User: An isoleucine juts from a loop on my target, a DNA primase/nucleoside triphosphatase C-terminal domain-containing protein from an unclassified Arthrobacter. How does my 78-residue minibinder meet it?

Target: MNSPQIRLFLRDCIVRDETTDDALDLDAAYGLYVSWCVLNRKIPVPDHTFRTALHLEGIRPRKQGRTHILPGLRMTGPAATDYILNSSPNWAEGDPIDGQPFAPAAG

Starting binder: NFYALLKLFLSPEQYNDFMDNLSDFGGSTRKEIQLYAKGIIKLVFMAASPSELRDAEELARMIEELKEEIIRAVEAAQ

This is the structural model for those sequences.
């Protein structure tokens, strides 16, 4: 059974953009989903539950090398801002996102 | 005291959801578990009073320690 939570996440945070080659890394999508849950005071579901819900919504990852991507999707909204700030190269320890944040040493 | 801390700051519904999730990370990468743990930590600190968040350096140390405890709890429940 799909969670209505995932539909709300997609509507708030995901833009389908067919005009570019943009793709959202699947790990970044989960990080974004976690940020959305925090803003909405909700405990996130585990990552494979999240991936199953994406499949049921018609969003199917493509394998690209050793990673999976969501073609034609990009992040938006306040959860995307929160996610990016928490993965800033200079803000904190590197977060696990679409590859390591490449941050210069900062104090 | 880790579970007592979670109960103090999380609502009963949130705590139950957290506990229910602990056994459901079979096959998850460490990076996905870390993302999950980061979210839980943020929920805990959003419930804390602003005066409890005044010391940013102590907060940063508490964040790291709590992250490791959440990861350990997830791994132990597998």
């Amino acid at each position: 059974m799909n969670s209505p939570q995932i539909r709300l996440f997609l509507r708030d945070c995901i833009v389908r953009d067919e005009t570019t080659d943009d793709a959202l890394d699947l790990d970044a999508a989960y990080g974004l989903y976690v940020s959305w849950c925090v803003l909405n005071r909700k405990i996130p579901v585990p990552d494979h539950t999240f991936r199953t819900a994406l499949h049921l919504e018609g969003i199917r990852p493509r394998k690209q090398g050793r990673t999976h991507i969501l073609p034609g999707l990009r992040m938006t909204g306040p959860a995307a801002t929160d996610y990016i700030l928490n993965s800033s190269p200079n803000w904190a320890e590197g977060d696990p996102i679409d590859g390591q944040p490449f941050a210069p040493a900062a104090g | 005291n880790f579970y007592a801390l979670l109960k103090l700051f999380l609502s009963p519904e949130q705590y139950n959801d957290f506990m229910d999730n602990l056994s459901d990370f079979g096959g998850s990468t460490r990076k996905e578990i870390q993302l999950y743990a980061k979210g839980i930590i943020k929920l805990v600190f959003m419930a804390a009073s602003p005066s409890e968040l005044r010391d940013a350096e102590e907060l940063a140390r508490m964040i790291e320690e709590l992250k490791e405890e959440i990861i350990r709890a997830v791994e132990a429940a597998q």

Advisor: That is target Ile43, touched by binder Gln14 and Asp17 from helix 2 and Ile40 and Leu43 from helix 3. The site also includes nonpolar surface at target Tyr30, Val38 and Pro46, and acidic groups at Asp27, Asp47 and Asp82. All structures and binding effects here are computed, not measured. Each round is compared with the reference, the best design so far.

User: What does binder Asp24 to Gly do?

Advisor: It gives a predicted gain and becomes the reference. This loop aspartate lay against target Pro46 and hydrogen-bonded through its backbone to target His48. Glycine only grazes Pro46, but binder Lys31 gains a salt bridge to target Asp27. A more flexible loop may let helix 3 settle better.

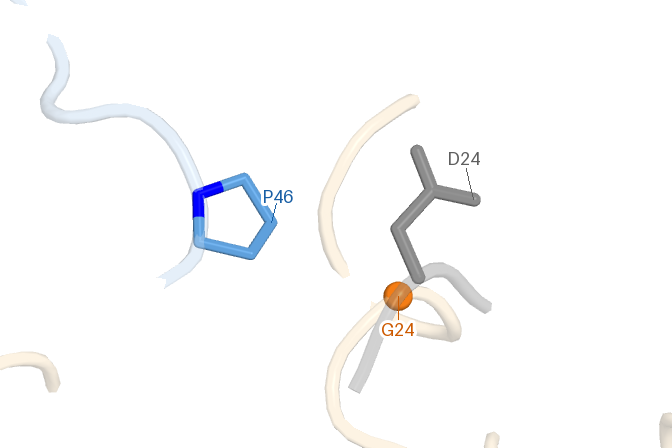
Asp24 to Gly beside target Pro46, with the old side chain gray, the new residue orange and the target blue. In every panel, a dashed line is a polar contact in that particular model; the discussion ignores those that don't recur across predictions.

User: And Glu32 to Ser, in helix 3?

Advisor: That is predicted to weaken binding greatly. Glutamate sat near the like charge of target Asp47 but formed a salt bridge with target Arg51. Serine touches target Tyr30 and Asp47 without that bridge. The pose shifts, and binder Gln14 and Asp17 leave target Ile43, which may account for the cost.

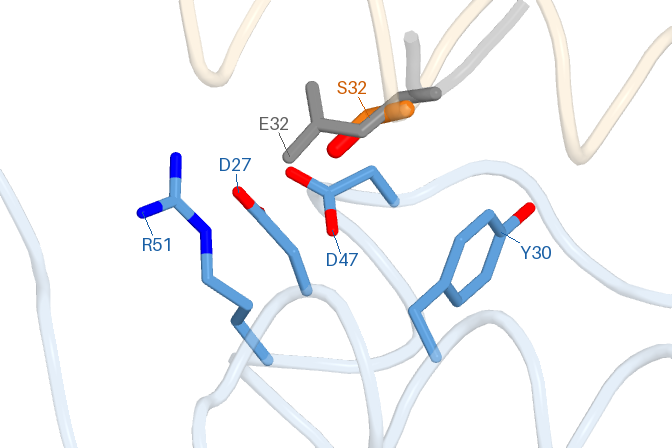
Glu32 to Ser with target Asp27, Tyr30, Asp47 and Arg51.

User: What about neighboring Lys31 to Arg?

Advisor: Predicted binding is essentially unchanged, so lysine stays. Either positive side chain rests against target Asp27 and pairs with its charge.

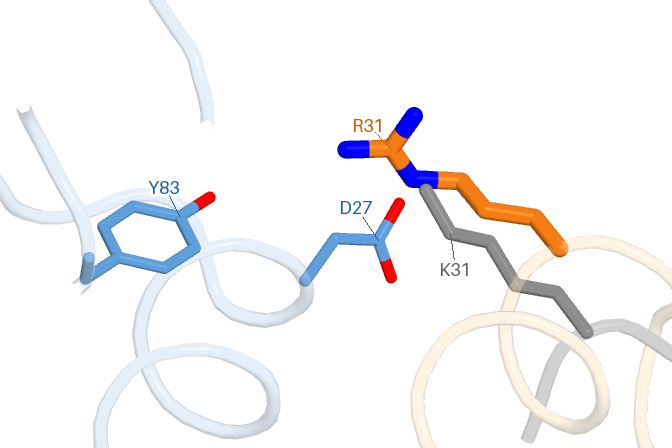
Lys31 to Arg near target Asp27 and Tyr83.

User: Ser28 to Gln, in the loop before helix 3?

Advisor: A large predicted loss. Serine hydrogen-bonds to target Asp47, whereas the glutamine variant cannot be placed reliably. Perhaps only a short side chain fits here.

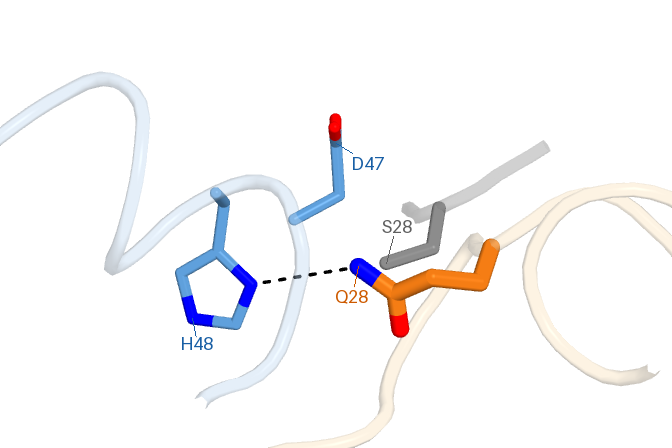
Ser28 to Gln beside target Asp47 and His48.

User: How does Leu43 to Val fare?

Advisor: It is computed to be strongly unfavorable. Leucine spans target Val38, Arg41 and Ile43, but the shorter valine reaches only Val38. Binder Lys31 also loses target Asp27, and binder Leu35 loses target Gly31, suggesting that reach here helps seat the whole helix.

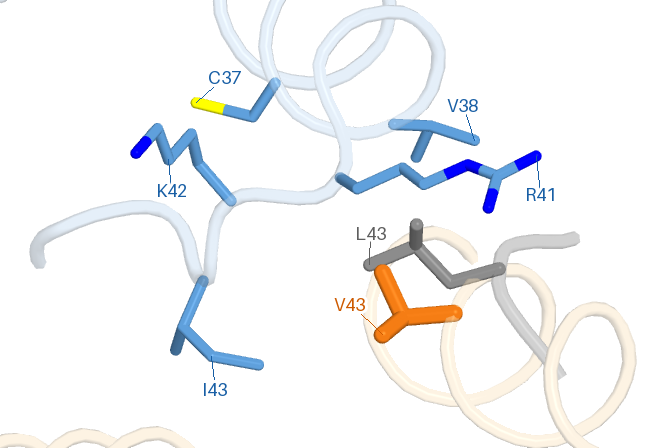
Leu43 to Val among target Cys37, Val38, Arg41, Lys42 and Ile43.

User: And Lys38 to Leu, on the same helix?

Advisor: This mutation is predicted to stabilize the complex and is carried forward. Lysine's hydrogen bond to the backbone of target Asn86 gives way to leucine packing against target Ser87. An exposed hydrogen bond competes with water, so nonpolar contact may be worth more.

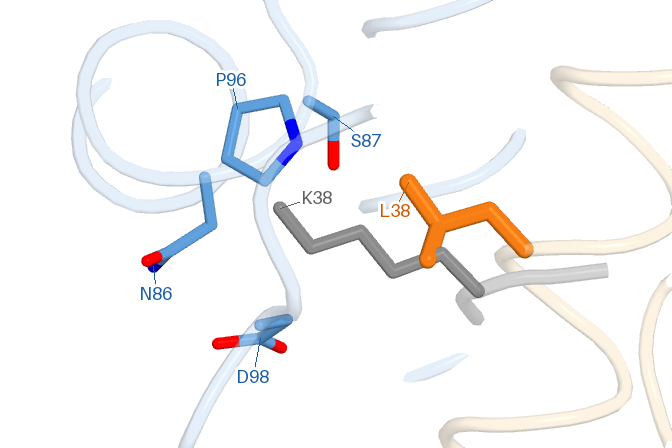
Lys38 to Leu, the old binder overlaid on the new pose, with target Asn86, Ser87, Pro96 and Asp98.

User: Pro50 to Glu, in the loop after helix 3?

Advisor: The variant is expected to be a weaker binder. Proline had no lasting target contact, and glutamate adds a salt bridge to target Arg41, but binder Phe18 comes away from target Ile43. The charge pair may not repay the lost packing or loop rigidity.

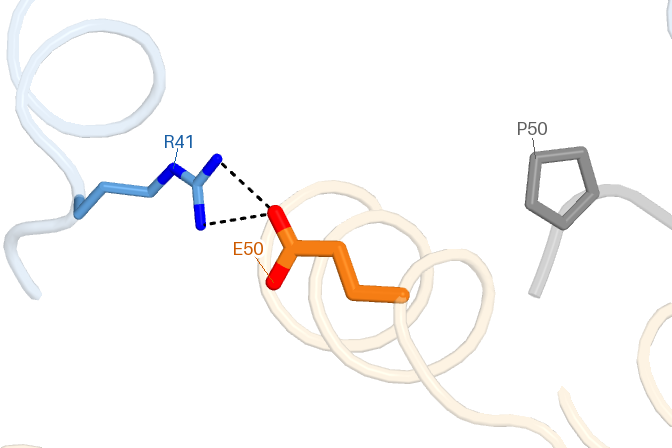
Pro50 to Glu near target Arg41, with the old binder overlaid on the new pose.

User: What about Leu43 to Phe together with Ile63 to Arg?

Advisor: The pair is predicted to destabilize the complex severely. Phenylalanine keeps leucine's partners and adds target Lys42, while binder Lys42 gains target Asn86. However, binder Phe18 loses target Ile43 and binder Met46 loses target Arg41. The ring may be too bulky. Position 63 in helix 4 makes no consistent target contact either way, but a charge there could disturb the fold, so the blame cannot be assigned.

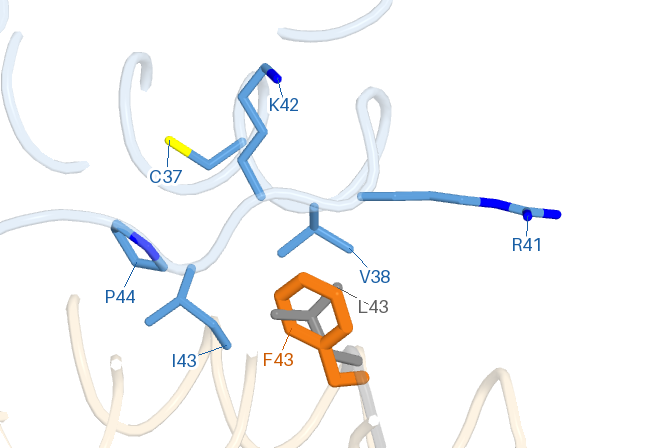
Leu43 to Phe among target Cys37, Val38, Arg41, Lys42, Ile43 and Pro44.

User: And Arg30 to Glu with Glu32 to Pro?

Advisor: Together they are predicted to strengthen binding, and both enter the reference. Proline retains glutamate's packing against target Tyr30 and Asp47, though the bridge to target Arg51 goes, as does that between binder Lys31 and target Asp27. Neither residue at binder position 30 steadily engages the target. A rigid, uncharged ring may suit this early part of helix 3, but neither mutation is tested alone.

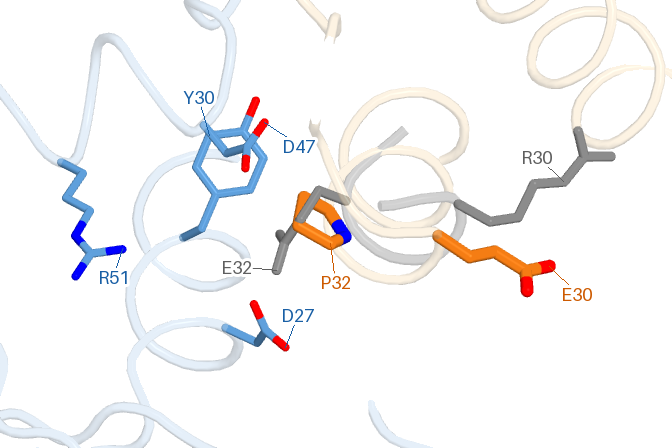
Glu32 to Pro and Arg30 to Glu with target Asp27, Tyr30, Asp47 and Arg51.

User: Phe25 to Tyr?

Advisor: The predicted loss is large. Both rings lie against target Pro46, but in the same binder loop Ser28 loses its backbone hydrogen bond to target His48. The added hydroxyl may nudge the loop out of place.

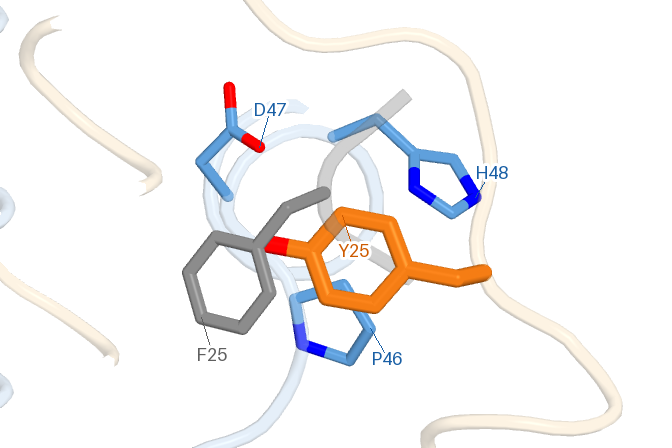
Phe25 to Tyr, the old binder overlaid on the new pose, with target Pro46, Asp47 and His48.

User: What happens with Pro32 to Ser plus Ile40 to Leu?

Advisor: This round is computed to be unfavorable. Serine keeps proline's partners and adds a hydrogen bond to target Asp47, while Leu40 only brushes target Ile43, where isoleucine packed. The pose moves, and binder Leu10 meets that target residue as binder Phe18 leaves it. Either mutation could be responsible.

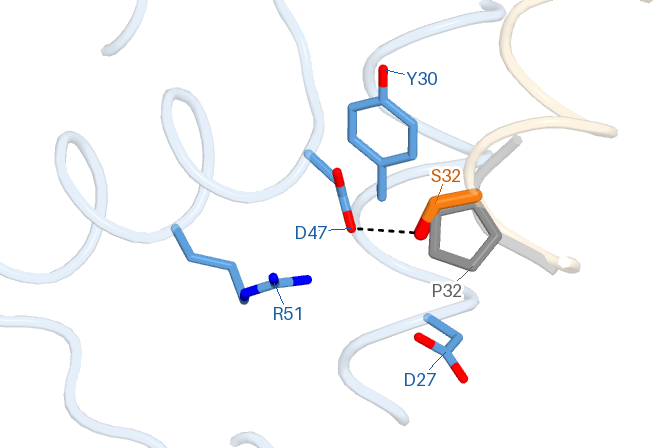
Pro32 to Ser with target Asp27, Tyr30, Asp47 and Arg51.

User: And Pro32 to Gln alone?

Advisor: It is expected to be a much weaker binder. Glutamine still touches target Asp47 and gains a hydrogen bond to target Asp27, but gives up target Tyr30. Serine kept Tyr30 and also fared poorly, so proline's rigidity may matter alongside its packing.

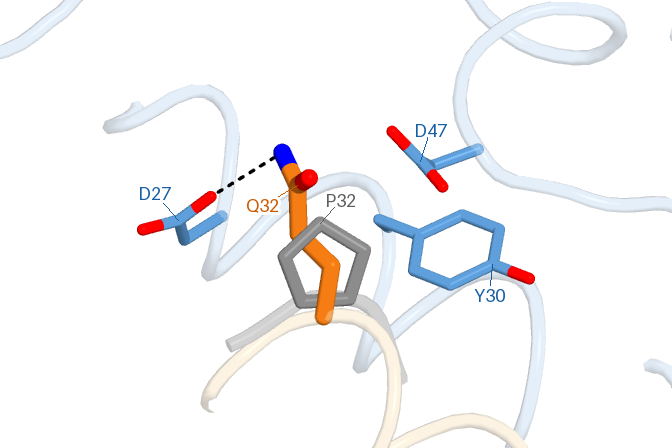
Pro32 to Gln beside target Asp27, Tyr30 and Asp47.

User: Met46 to Leu, late in helix 3?

Advisor: The computed effect is about neutral, and methionine stays. Leucine keeps the contact with target Arg41 and drops the one with target Val38, which seems dispensable at this position.

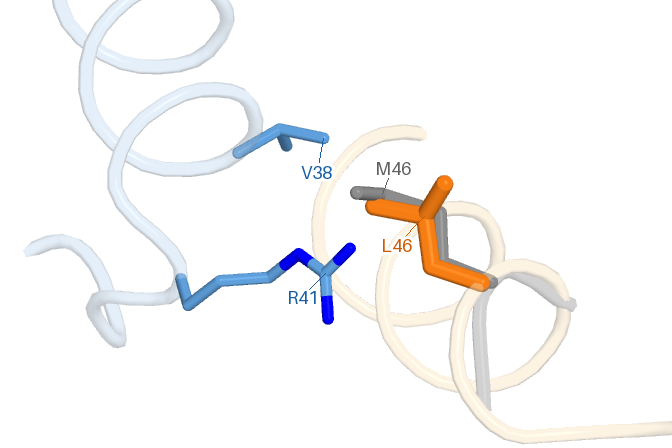
Met46 to Leu beside target Val38 and Arg41.

User: How about Phe18 to Met with Leu59 to Ala?

Advisor: They are predicted to weaken binding. Methionine in helix 2 touches target Ile43 as phenylalanine did, and position 59 in helix 4 has no regular target partner before or after. The contacts do not explain this result.

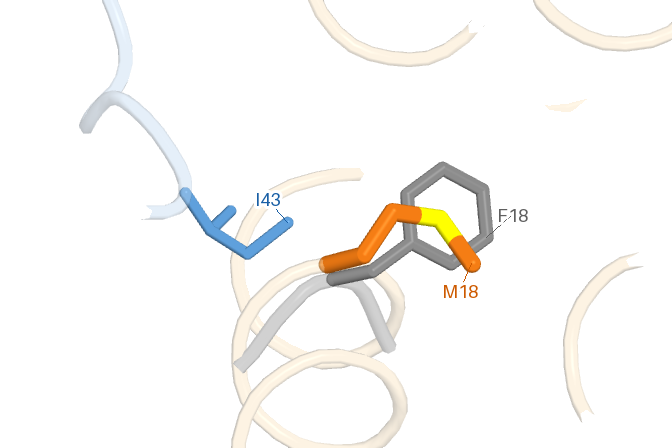
Phe18 to Met beside target Ile43.

User: Phe18 to Lys?

Advisor: That brings a steep predicted loss. Phenylalanine covered target Ile43, and with lysine no dependable binding arrangement emerges. Burying a charge against a hydrophobic side chain is probably costly.

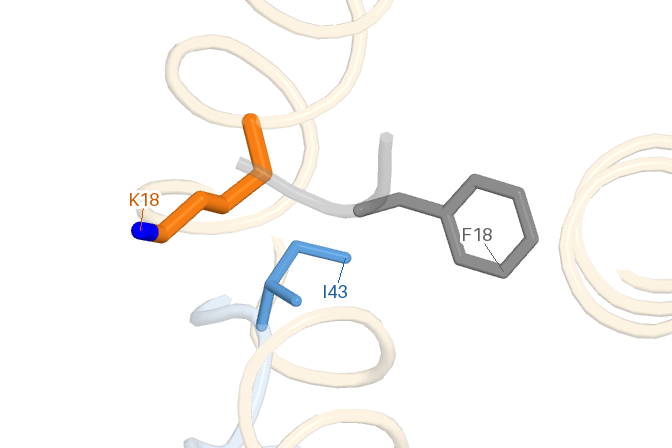
Phe18 to Lys near target Ile43, with the variant overlaid on the earlier pose.

User: And binder Lys42 to Tyr, in helix 3?

Advisor: It is predicted to destabilize the complex greatly. Lysine lies along target Val38, forms a salt bridge with target Asp82 and hydrogen-bonds to target Ser87. The tyrosine variant's placement is uncertain, plausibly because a neutral ring cannot replace a flexible chain with a charged tip.

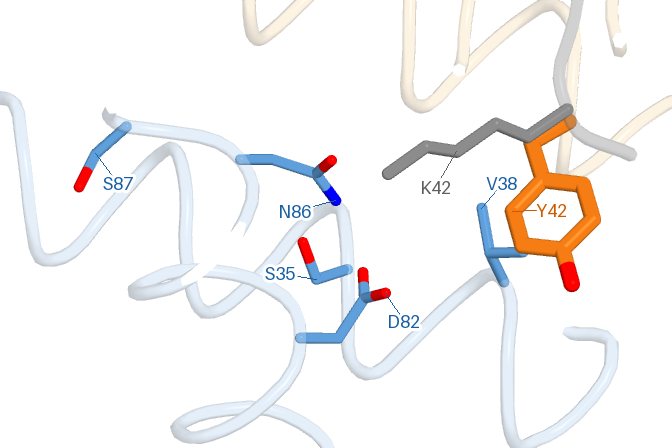
Lys42 to Tyr with target Ser35, Val38, Asp82, Asn86 and Ser87.

User: What does Leu43 to Gln do?

Advisor: It is computed to be unfavorable. Glutamine still reaches target Val38 and Arg41 and hydrogen-bonds to the backbone of target Lys42, but both it and binder Phe18 lose target Ile43. The polar bond apparently cannot replace that hydrophobic contact.

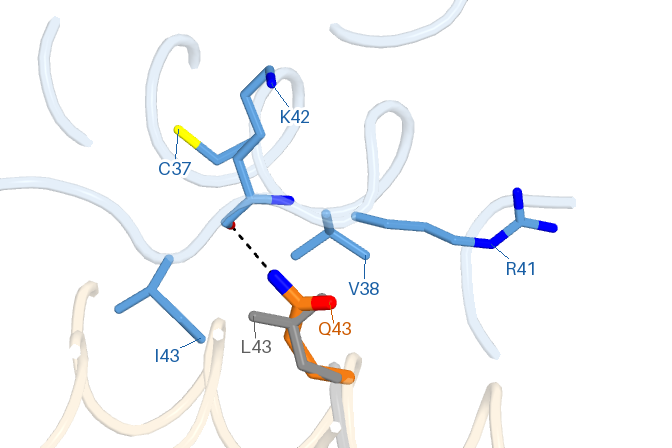
Leu43 to Gln among target Cys37, Val38, Arg41, Lys42 and Ile43.

User: Gly24 to Tyr with Ala47 to Tyr?

Advisor: The combination is predicted to weaken binding sharply. The loop glycine skimmed target Pro46, and the helix 3 alanine skimmed target Arg41. With two tyrosines there is no trustworthy pose. Crowding at either site is possible, but their effects cannot be separated.

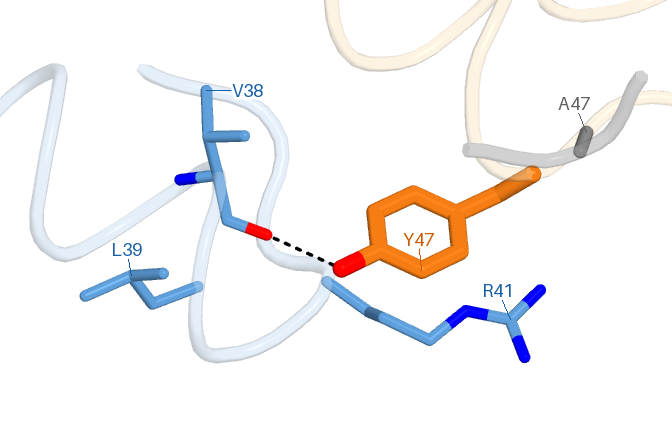
Ala47 to Tyr near target Val38, Leu39 and Arg41.

User: Which design comes out best, and what does this target want?

Advisor: The best carries Asp24 to Gly, Arg30 to Glu, Glu32 to Pro and Lys38 to Leu. It is expected to be a far stronger binder than the start, and its interface is predicted with confidence.

Final binder: NFYALLKLFLSPEQYNDFMDNLSGFGGSTEKPIQLYALGIIKLVFMAASPSELRDAEELARMIEELKEEIIRAVEAAQ

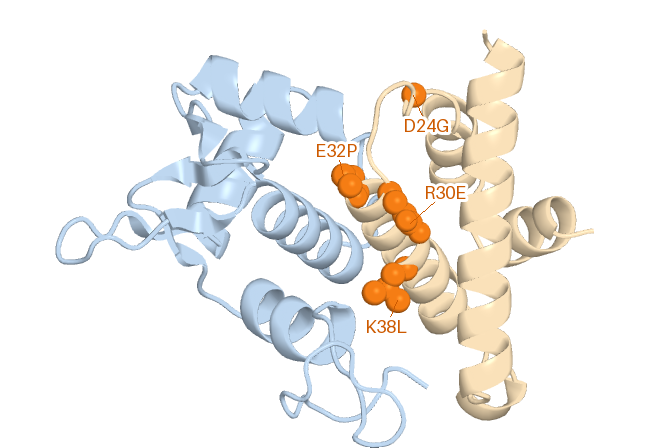
The final complex, with the target pale blue, the binder pale orange and side chains that differ from the start as orange spheres.

The predictions favor hydrophobic cover for target Ile43 from binder Phe18, Ile40 and Leu43, with leucine preferred to a shorter or polar side chain. Binder Gln14 and Asn21 hydrogen-bond to the backbone of the same target loop. At target Pro46, Asp47 and His48, the favored binder loop has glycine at 24, phenylalanine at 25 and a small serine at 28. Along binder helix 3, the predictions favor proline at 32, introduced with Glu30, against target Tyr30, nonpolar leucine at 38, and positive lysine at 42 for target Asp82. Binder positions 31 and 46 tolerate conservative swaps.

They disfavor lysine at binder position 18, bulkier replacements at 25, 28 or 42, and new hydrogen bonds or salt bridges that come at the expense of packing against target Ile43 or Tyr30.